Nanobody substitutions against a DUF1801 domain-containing protein

The target, a DUF1801 domain-containing protein from Actinomycetes: MTADPQTVEGYFAALPEATRTALQEVRSTLHDAIPGAQEKISYGIPTLTLRGRNVVSFAGWAKHLSIYPIPAAPEGSELAQRLEAHRSGRGTLKFPLSEPVPLDLVRAVGVLFADQAAGTDPLS

The starting nanobody, numbered sequentially along its chain: DVQLQASGGGSVQAGGSLRLSCVASQNILSFSYMGWYRQVPGSQRERVALIVDSITILAGSVEGRFTISRDNAKNSIYLQMNNLKPEDSAVYYCRAARGEYYWGQGTQVTVSS

Folding the sequences together gives this model.
Amino acid sequence: MTADPQTVEGYFAALPEATRTALQEVRSTLHDAIPGAQEKISYGIPTLTLRGRNVVSFAGWAKHLSIYPIPAAPEGSELAQRLEAHRSGRGTLKFPLSEPVPLDLVRAVGVLFADQAAGTDPLS
Amino acid sequence: DVQLQASGGGSVQAGGSLRLSCVASQNILSFSYMGWYRQVPGSQRERVALIVDSITILAGSVEGRFTISRDNAKNSIYLQMNNLKPEDSAVYYCRAARGEYYWGQGTQVTVSS
Repeated sequence: MTADPQTVEGYFAALPEATRTALQEVRSTLHDAIPGAQEKISYGIPTLTLRGRNVVSFAGWAKHLSIYPIPAAPEGSELAQRLEAHRSGRGTLKFPLSEPVPLDLVRAVGVLFADQAAGTDPLS
Repeated sequence: DVQLQASGGGSVQAGGSLRLSCVASQNILSFSYMGWYRQVPGSQRERVALIVDSITILAGSVEGRFTISRDNAKNSIYLQMNNLKPEDSAVYYCRAARGEYYWGQGTQVTVSS
């Protein structure tokens, strides 16, 4: 029995090997897409923040990964259609581990969140 | 050291077209993404268009009129601006992202009615 992890590294250490490897790719991709992002655990899962505000959370499970929330994409766009194909419930993007994680889509998700965060504060 | 050189701005009449170019000093495949932002004095810079791998993201106000593209061999991105309107007048900036943001110098676009 492990204590509830309070660090992102502790969270990753507790994951199954395949999940950990795939989620590390998502983690790296989101950091690349969100310059200046910091990490913390929020509500038990890894969360990227900008200037102290939560931007995007991501989690690993036995057979899939998830990203929260779903970002707003231009209505009617191919990006919006791709995001809808991964929707699980109201605010979750789900990526089955039985398929390669679409890291191009993950990067676009990070970009959308970075722009949303910039819209509330000046770009530096 | 990352340098971005934006060009192609100018004055045009409403309904006209312009093409902006941005040349990077480093291989653009090394960037997570690149794009165009614009700014009117007294306002924040706003996103116009981003290119993220094969995915493009356009602001709603320019959808159907502007196109972003990339030429890896020329180490450049472009913004094709068609059917220009006076409200498109701004300084346009090229930006690249890789762990941090890198900004080019602006190029002025002025659209007269």

Every structure here, and every gain, loss or neutral effect, is computed rather than measured.

Problem. Can you tell whether Ile57→Arg with Tyr101→Trp damages the starting nanobody's interface?

Solution. Yes, binding likely suffers greatly. In the starting design, Ile57 in CDR2 rests against the target's Leu79 and Leu112, and Tyr101 in CDR3 against its Pro35. The mutant has no reliable modelled pose, and this pair alone cannot show which substitution is responsible.

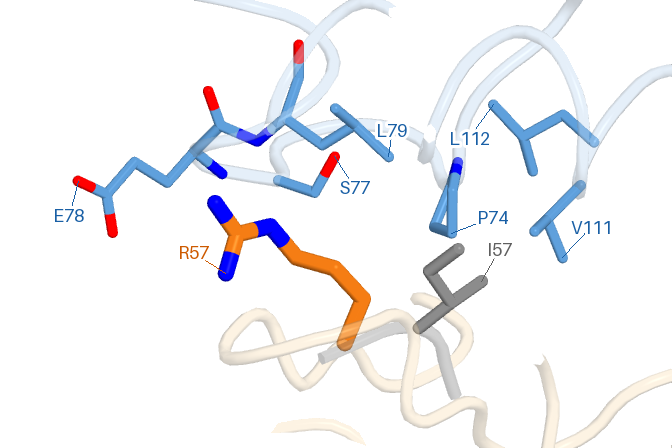
Ile57→Arg near the target's Leu79 and Leu112, with the old side chain gray, the new one orange and target residues blue. Dashes in these pictures mark polar contacts in a single prediction; only those that persist from model to model count as bonds in the text.

Problem. Is the Tyr101→Ile mutant expected to keep, gain or lose binding?

Solution. It is likely to lose binding. Isoleucine still reaches the target's Pro35, but the binder's Tyr33 loses its packing and hydrogen bond with the target's Ala33. The aromatic ring at 101 may help seat the nanobody in a way that a shorter, branched side chain cannot.

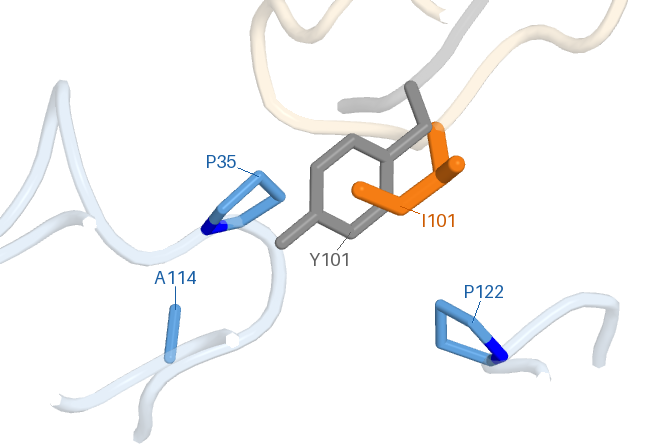
Tyr101→Ile with the target's Pro35, Ala114 and Pro122.

Problem. In which direction does Ile57→Arg alone push binding?

Solution. Sharply downward, by prediction. The contacts with the target's Leu79 and Leu112 give way to no dependable pose at all. These leucines offer a nonpolar surface that presumably suits isoleucine and cannot satisfy a charge. This substitution would be enough to explain the first mutant's result.

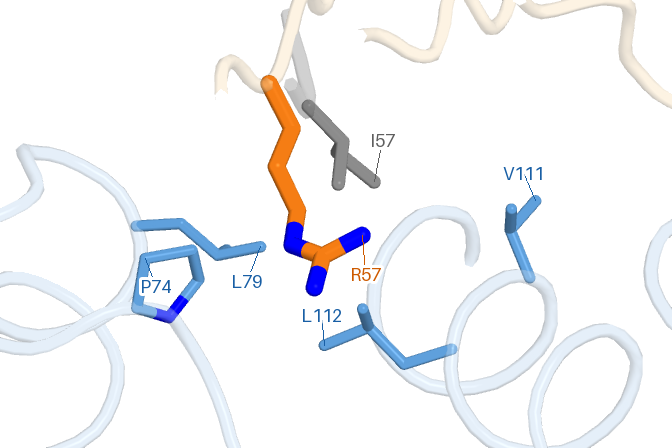
Ile57→Arg with the target's Pro74, Leu79, Val111 and Leu112.

Problem. Does combining Asp53→Asn, Ile55→Pro, Gly99→Ser and Tyr101→Phe harm the interface?

Solution. Yes, binding likely suffers. In CDR2, Asp53 forms a salt bridge with the target's Arg107, whereas neutral asparagine holds no lasting contact. Proline at 55 keeps the target's Asp104 but gives up Leu79 and Ala108. The nanobody shifts, with Phe101 meeting the target's Ala118 instead of Pro35, while position 99 stays peripheral. The weakened CDR2 contacts are a plausible cause, though no substitution is isolated.

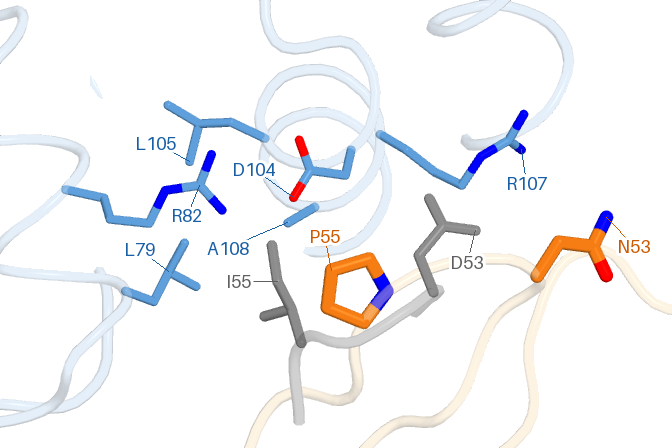
Ile55→Pro and Asp53→Asn with the target's Leu79, Asp104, Arg107 and Ala108.

Problem. Should Ala97→Val keep, gain or lose binding?

Solution. It is likely to gain binding. Alanine in CDR3 only grazes the target's Pro35, while valine sits against it. The added methyl groups probably fill a gap beside the nonpolar proline ring. This mutant becomes the best design so far, and Val97 is carried forward.

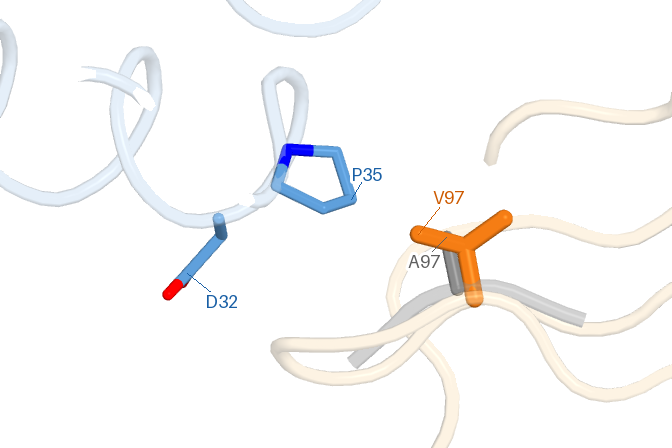
Ala97→Val with the target's Asp32 and Pro35.

Problem. Which way do Ser54→Phe, Val97→Asn, Gly99→Asp and Glu100→Gln together move binding?

Solution. Far downward, as modelled. Asn97 still touches the target's Pro35, but its polar amide is presumably a poorer partner than valine. Positions 54, 99 and 100 lose their faint contacts. The pose moves, and the binder's Ser32 in CDR1 loses hydrogen bonds to the target's Asp32 and Arg107. The loss cannot be assigned to one substitution.

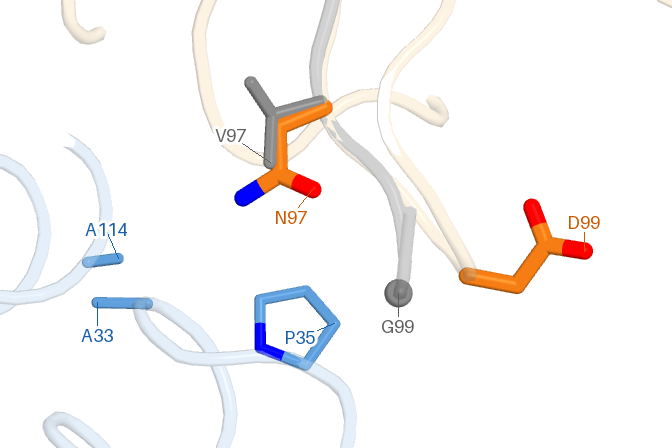
Val97→Asn and Gly99→Asp with the target's Ala33, Pro35 and Ala114, the old binder laid onto the new pose.

Problem. Can you tell whether Tyr33→Val, Leu50→Tyr, Ile57→Phe and Tyr101→Ser damage the interface?

Solution. Yes, predicted binding falls steeply, and no trustworthy pose remains. Beforehand, Tyr33 lies against the target's Ala33 and Val111, Leu50 skims Val111 and Asp115, Ile57 meets Pro74 and both leucines, and Tyr101 meets Pro35. Larger rings at 50 and 57 may crowd the target, and serine removes the ring at 101, but these effects are not separated.

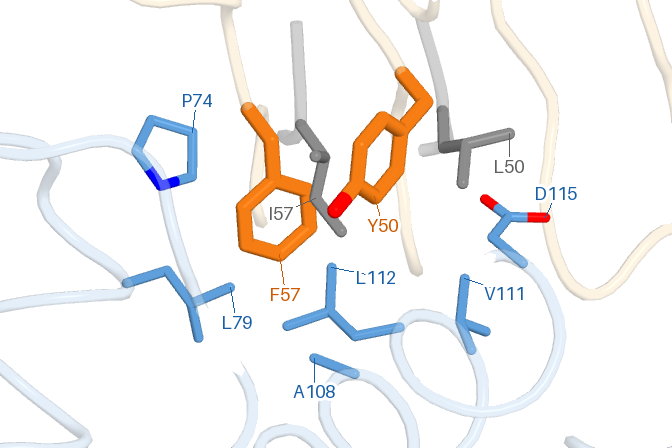
Ile57→Phe and Leu50→Tyr with the target's Leu79, Val111, Leu112 and Asp115.

Problem. Is a mutant with Asp53→Phe, Ser54→Gly, Ile55→Val and Arg95→Lys expected to keep, gain or lose binding?

Solution. It is likely to lose a great deal. Phenylalanine cannot form the salt bridge to the target's Arg107, and shorter valine only brushes Asp104 and Ala108, where isoleucine fits snugly. Gly54 and Lys95 lose marginal contacts with the target's Asp104 and Asp115, respectively. Together these substitutions appear to loosen the hold of CDR2.

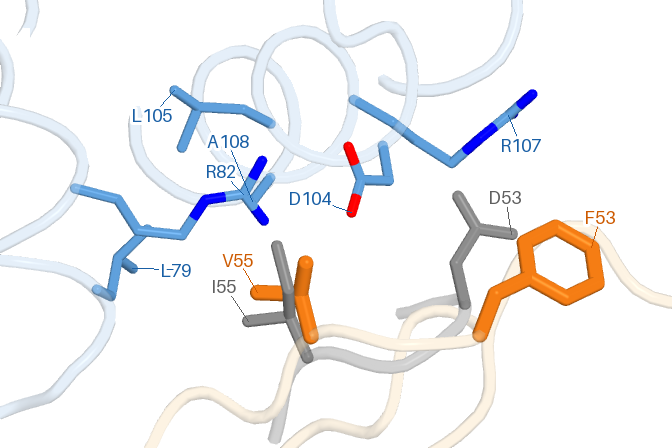
Ile55→Val and Asp53→Phe with the target's Asp104, Arg107 and Ala108.

Problem. In which direction does Tyr33→Ala with Ile55→Tyr push binding?

Solution. Upward, by prediction. Alanine in CDR1 gives up the packing and backbone hydrogen bond with the target's Ala33 but retains Val111. Tyr55 extends beyond isoleucine's partners to the target's Glu78, Leu79, Arg82 and Leu105, and forms hydrogen bonds with Arg82 and Asp104. A ring with a polar tip seems suited to this mixed surface, although either substitution could supply the gain. Both enter the best design so far.

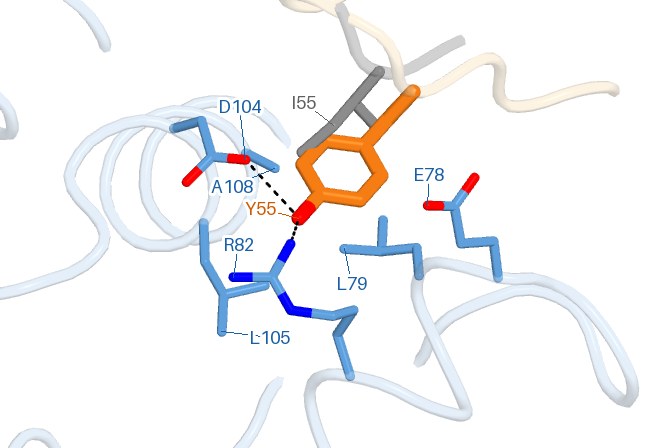
Ile55→Tyr with the target's Glu78, Leu79, Arg82, Asp104, Leu105 and Ala108.

Problem. Do Ser32→Asn, Tyr55→Ile, Thr56→Lys and Glu100→Arg together harm the interface?

Solution. No, they likely benefit binding. Asn32 lies against the target's Asp32 and Arg107, where serine meets Ala33 and Arg107. Ile55 forfeits tyrosine's hydrogen bonds and retains Asp104 and Leu105. Neither Lys56 nor Arg100 makes a firm contact, though added positive charge may suit this acidic target.

The pose also shifts, bringing framework residues Tyr37 and Arg47 against the target's Thr120, with Arg47 reaching Asp121 too. These new contacts may outweigh the losses, but no single substitution earns the credit. All four are kept in the best design so far.

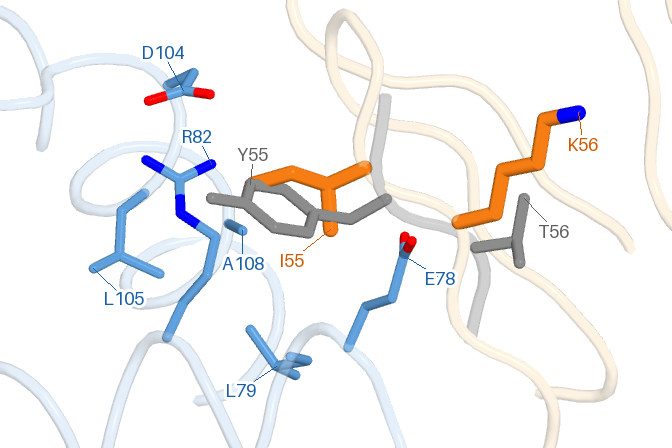
Tyr55→Ile and Thr56→Lys with the target's Leu79, Arg82, Asp104 and Leu105.

Problem. Should Asn32→Gln keep, gain or lose binding?

Solution. It is likely to keep it. The longer amide preserves contact with the target's Asp32 and Arg107 and adds a hydrogen bond to Arg107. That bond brings no clear benefit, perhaps because it merely replaces one with water. Asn32 stays.

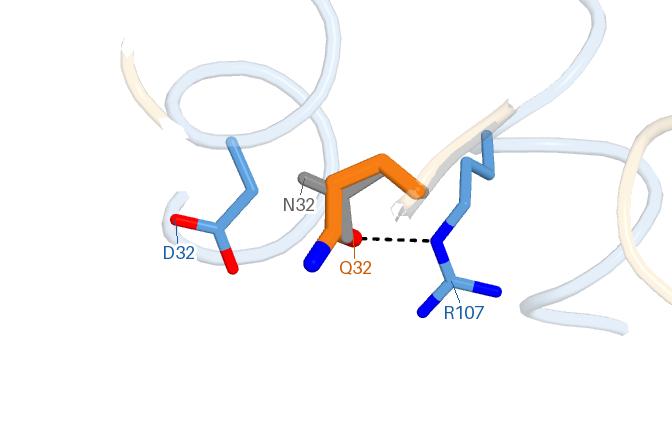
Asn32→Gln with the target's Asp32 and Arg107.

Problem. Which way does Leu50→Ser with Asp53→Tyr move binding?

Solution. Downward, as modelled. Leu50 in CDR2 now sits against the target's Val111, which small, polar serine hardly reaches. Tyr53 keeps contact with the target's Asp104 but cannot form the Arg107 salt bridge. Either loss could matter, and extra packing by neighbouring CDR2 residues apparently does not compensate.

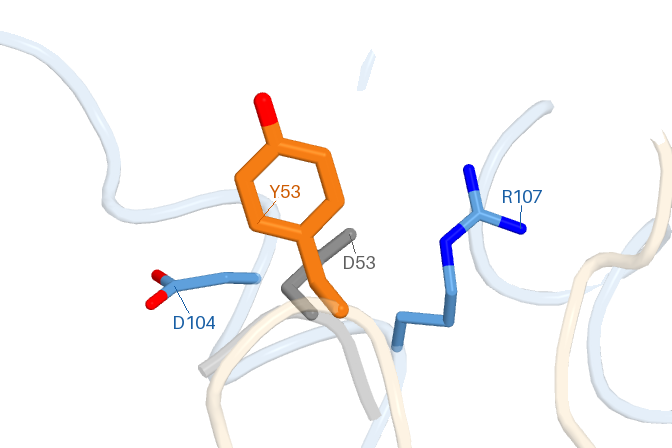
Asp53→Tyr with the target's Asp104 and Arg107.

Problem. Can you tell whether Asn32→Arg damages the interface?

Solution. No, binding likely holds. Arginine gives up contact with the target's Asp32 and brings a like charge close to Arg107, which loses its salt bridge to the binder's Asp53. A new backbone hydrogen bond between the binder's Gly99 and the target's Asp32 may offset this, so the bridge does not appear indispensable. Asn32 again stays.

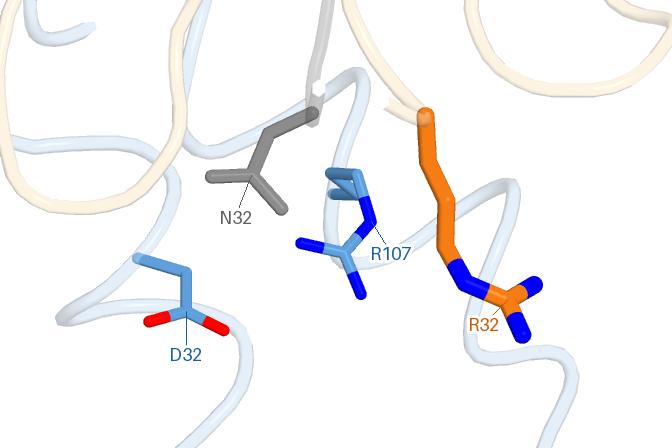
Asn32→Arg with the target's Asp32 and Arg107.

Problem. Is a mutant with Ser30→Thr, Asn32→Ser, Ala33→Tyr and Val97→Ala expected to keep, gain or lose binding?

Solution. It is likely to lose binding. Position 30 stays clear of the target, while Ser32 and Tyr33 recover their original hydrogen bonds to its Asp32, Arg107 and Ala33. However, Ala97 falls away from the target's Pro35, and a shift in pose costs the framework contacts with Thr120 and the packing against Asp121. Those contacts seem to be worth more than the restored CDR1 bonds.

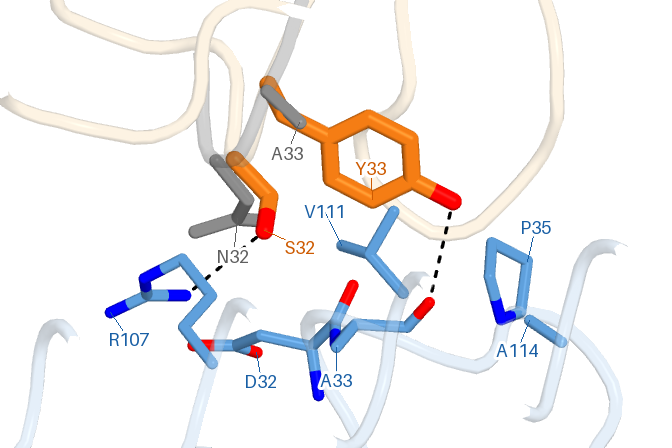
Asn32→Ser and Ala33→Tyr with the target's Asp32, Ala33, Arg107 and Val111.

Problem. In which direction do Asn32→Tyr, Val52→Ile, Leu58→Lys and Arg100→Pro push binding?

Solution. Sharply downward, by prediction, with no credible pose. Beforehand, Asn32 meets the target's Asp32 and Arg107, Val52 in CDR2 meets Arg107 and Ala108, and positions 58 and 100 are peripheral. Extra bulk could crowd Arg107, or proline could distort CDR3, but the contacts do not settle the cause.

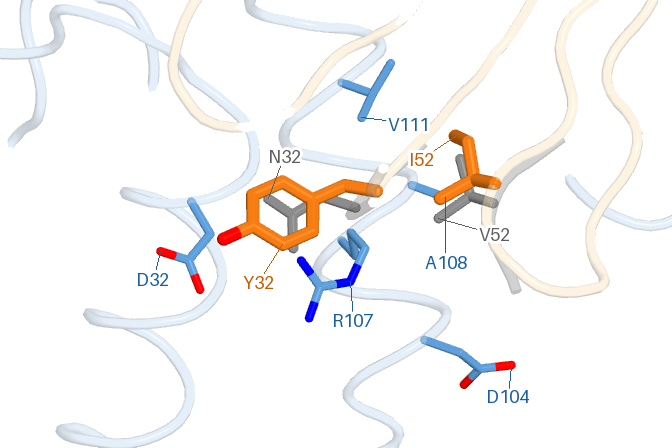
Val52→Ile and Asn32→Tyr with the target's Asp32, Arg107 and Ala108.

Problem. Does combining Asn32→Arg, Ala59→Met, Arg100→Pro and Tyr101→Trp harm the interface?

Solution. Yes, binding likely suffers greatly, and the pose is again uncertain. Arg32 is tolerated alone, so suspicion falls on the others. Methionine may be too large where Ala59 in CDR2 meets the target's Pro122, while proline and tryptophan may disturb CDR3 beside its Pro35. None of these three is tested singly.

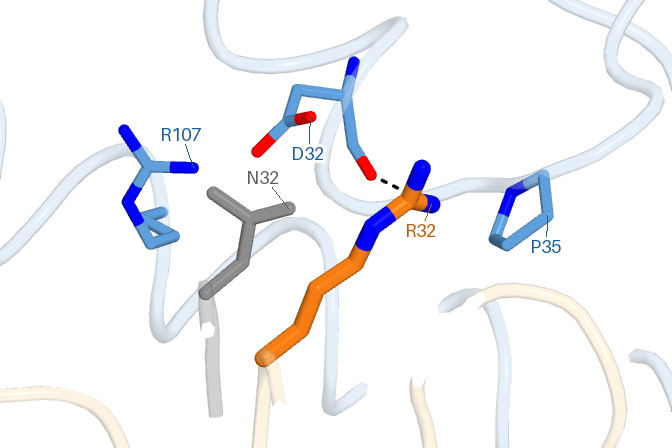
Asn32→Arg with the target's Asp32, Pro35 and Arg107.

The best design overall carries Ser32→Asn, Tyr33→Ala, Thr56→Lys, Ala97→Val and Glu100→Arg, with isoleucine restored at 55. It has a confidently modelled interface and is predicted to bind far better than the start.

Its sequence: DVQLQASGGGSVQAGGSLRLSCVASQNILSFNAMGWYRQVPGSQRERVALIVDSIKILAGSVEGRFTISRDNAKNSIYLQMNNLKPEDSAVYYCRAVRGRYYWGQGTQVTVSS

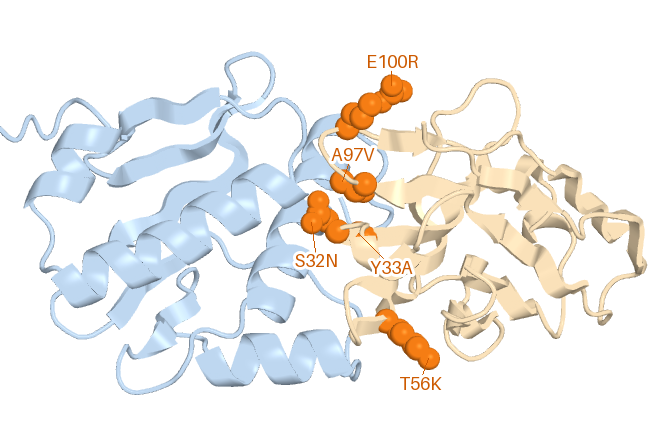
The final complex, with the target pale blue, the binder pale orange and side chains that differ from the start as orange spheres.

The predictions favor nonpolar side chains of modest size on the target's hydrophobic patches: Ile57 against Leu79 and Leu112, Leu50 and Ala33 against Val111, and Val52 against Ala108 and Arg107. At the target's Pro35 they favor Val97 together with aromatic Tyr101. The evidence is clearest for 57, 97 and 101, each changed alone.

Among polar contacts, they favor the binder's Tyr37, Arg47 and Arg95 around the target's Asp115, with the framework also reaching Thr120 and Asp121, and an acidic residue at 53 facing Arg107. Binder position 55 accommodates isoleucine or tyrosine, and 32 accepts asparagine, glutamine or arginine. The predictions argue against arginine at 57 and isoleucine at 101, and, less certainly, against proline at 55 or 100, a polar residue at 97, and restoring CDR1 hydrogen bonds at the expense of packing elsewhere.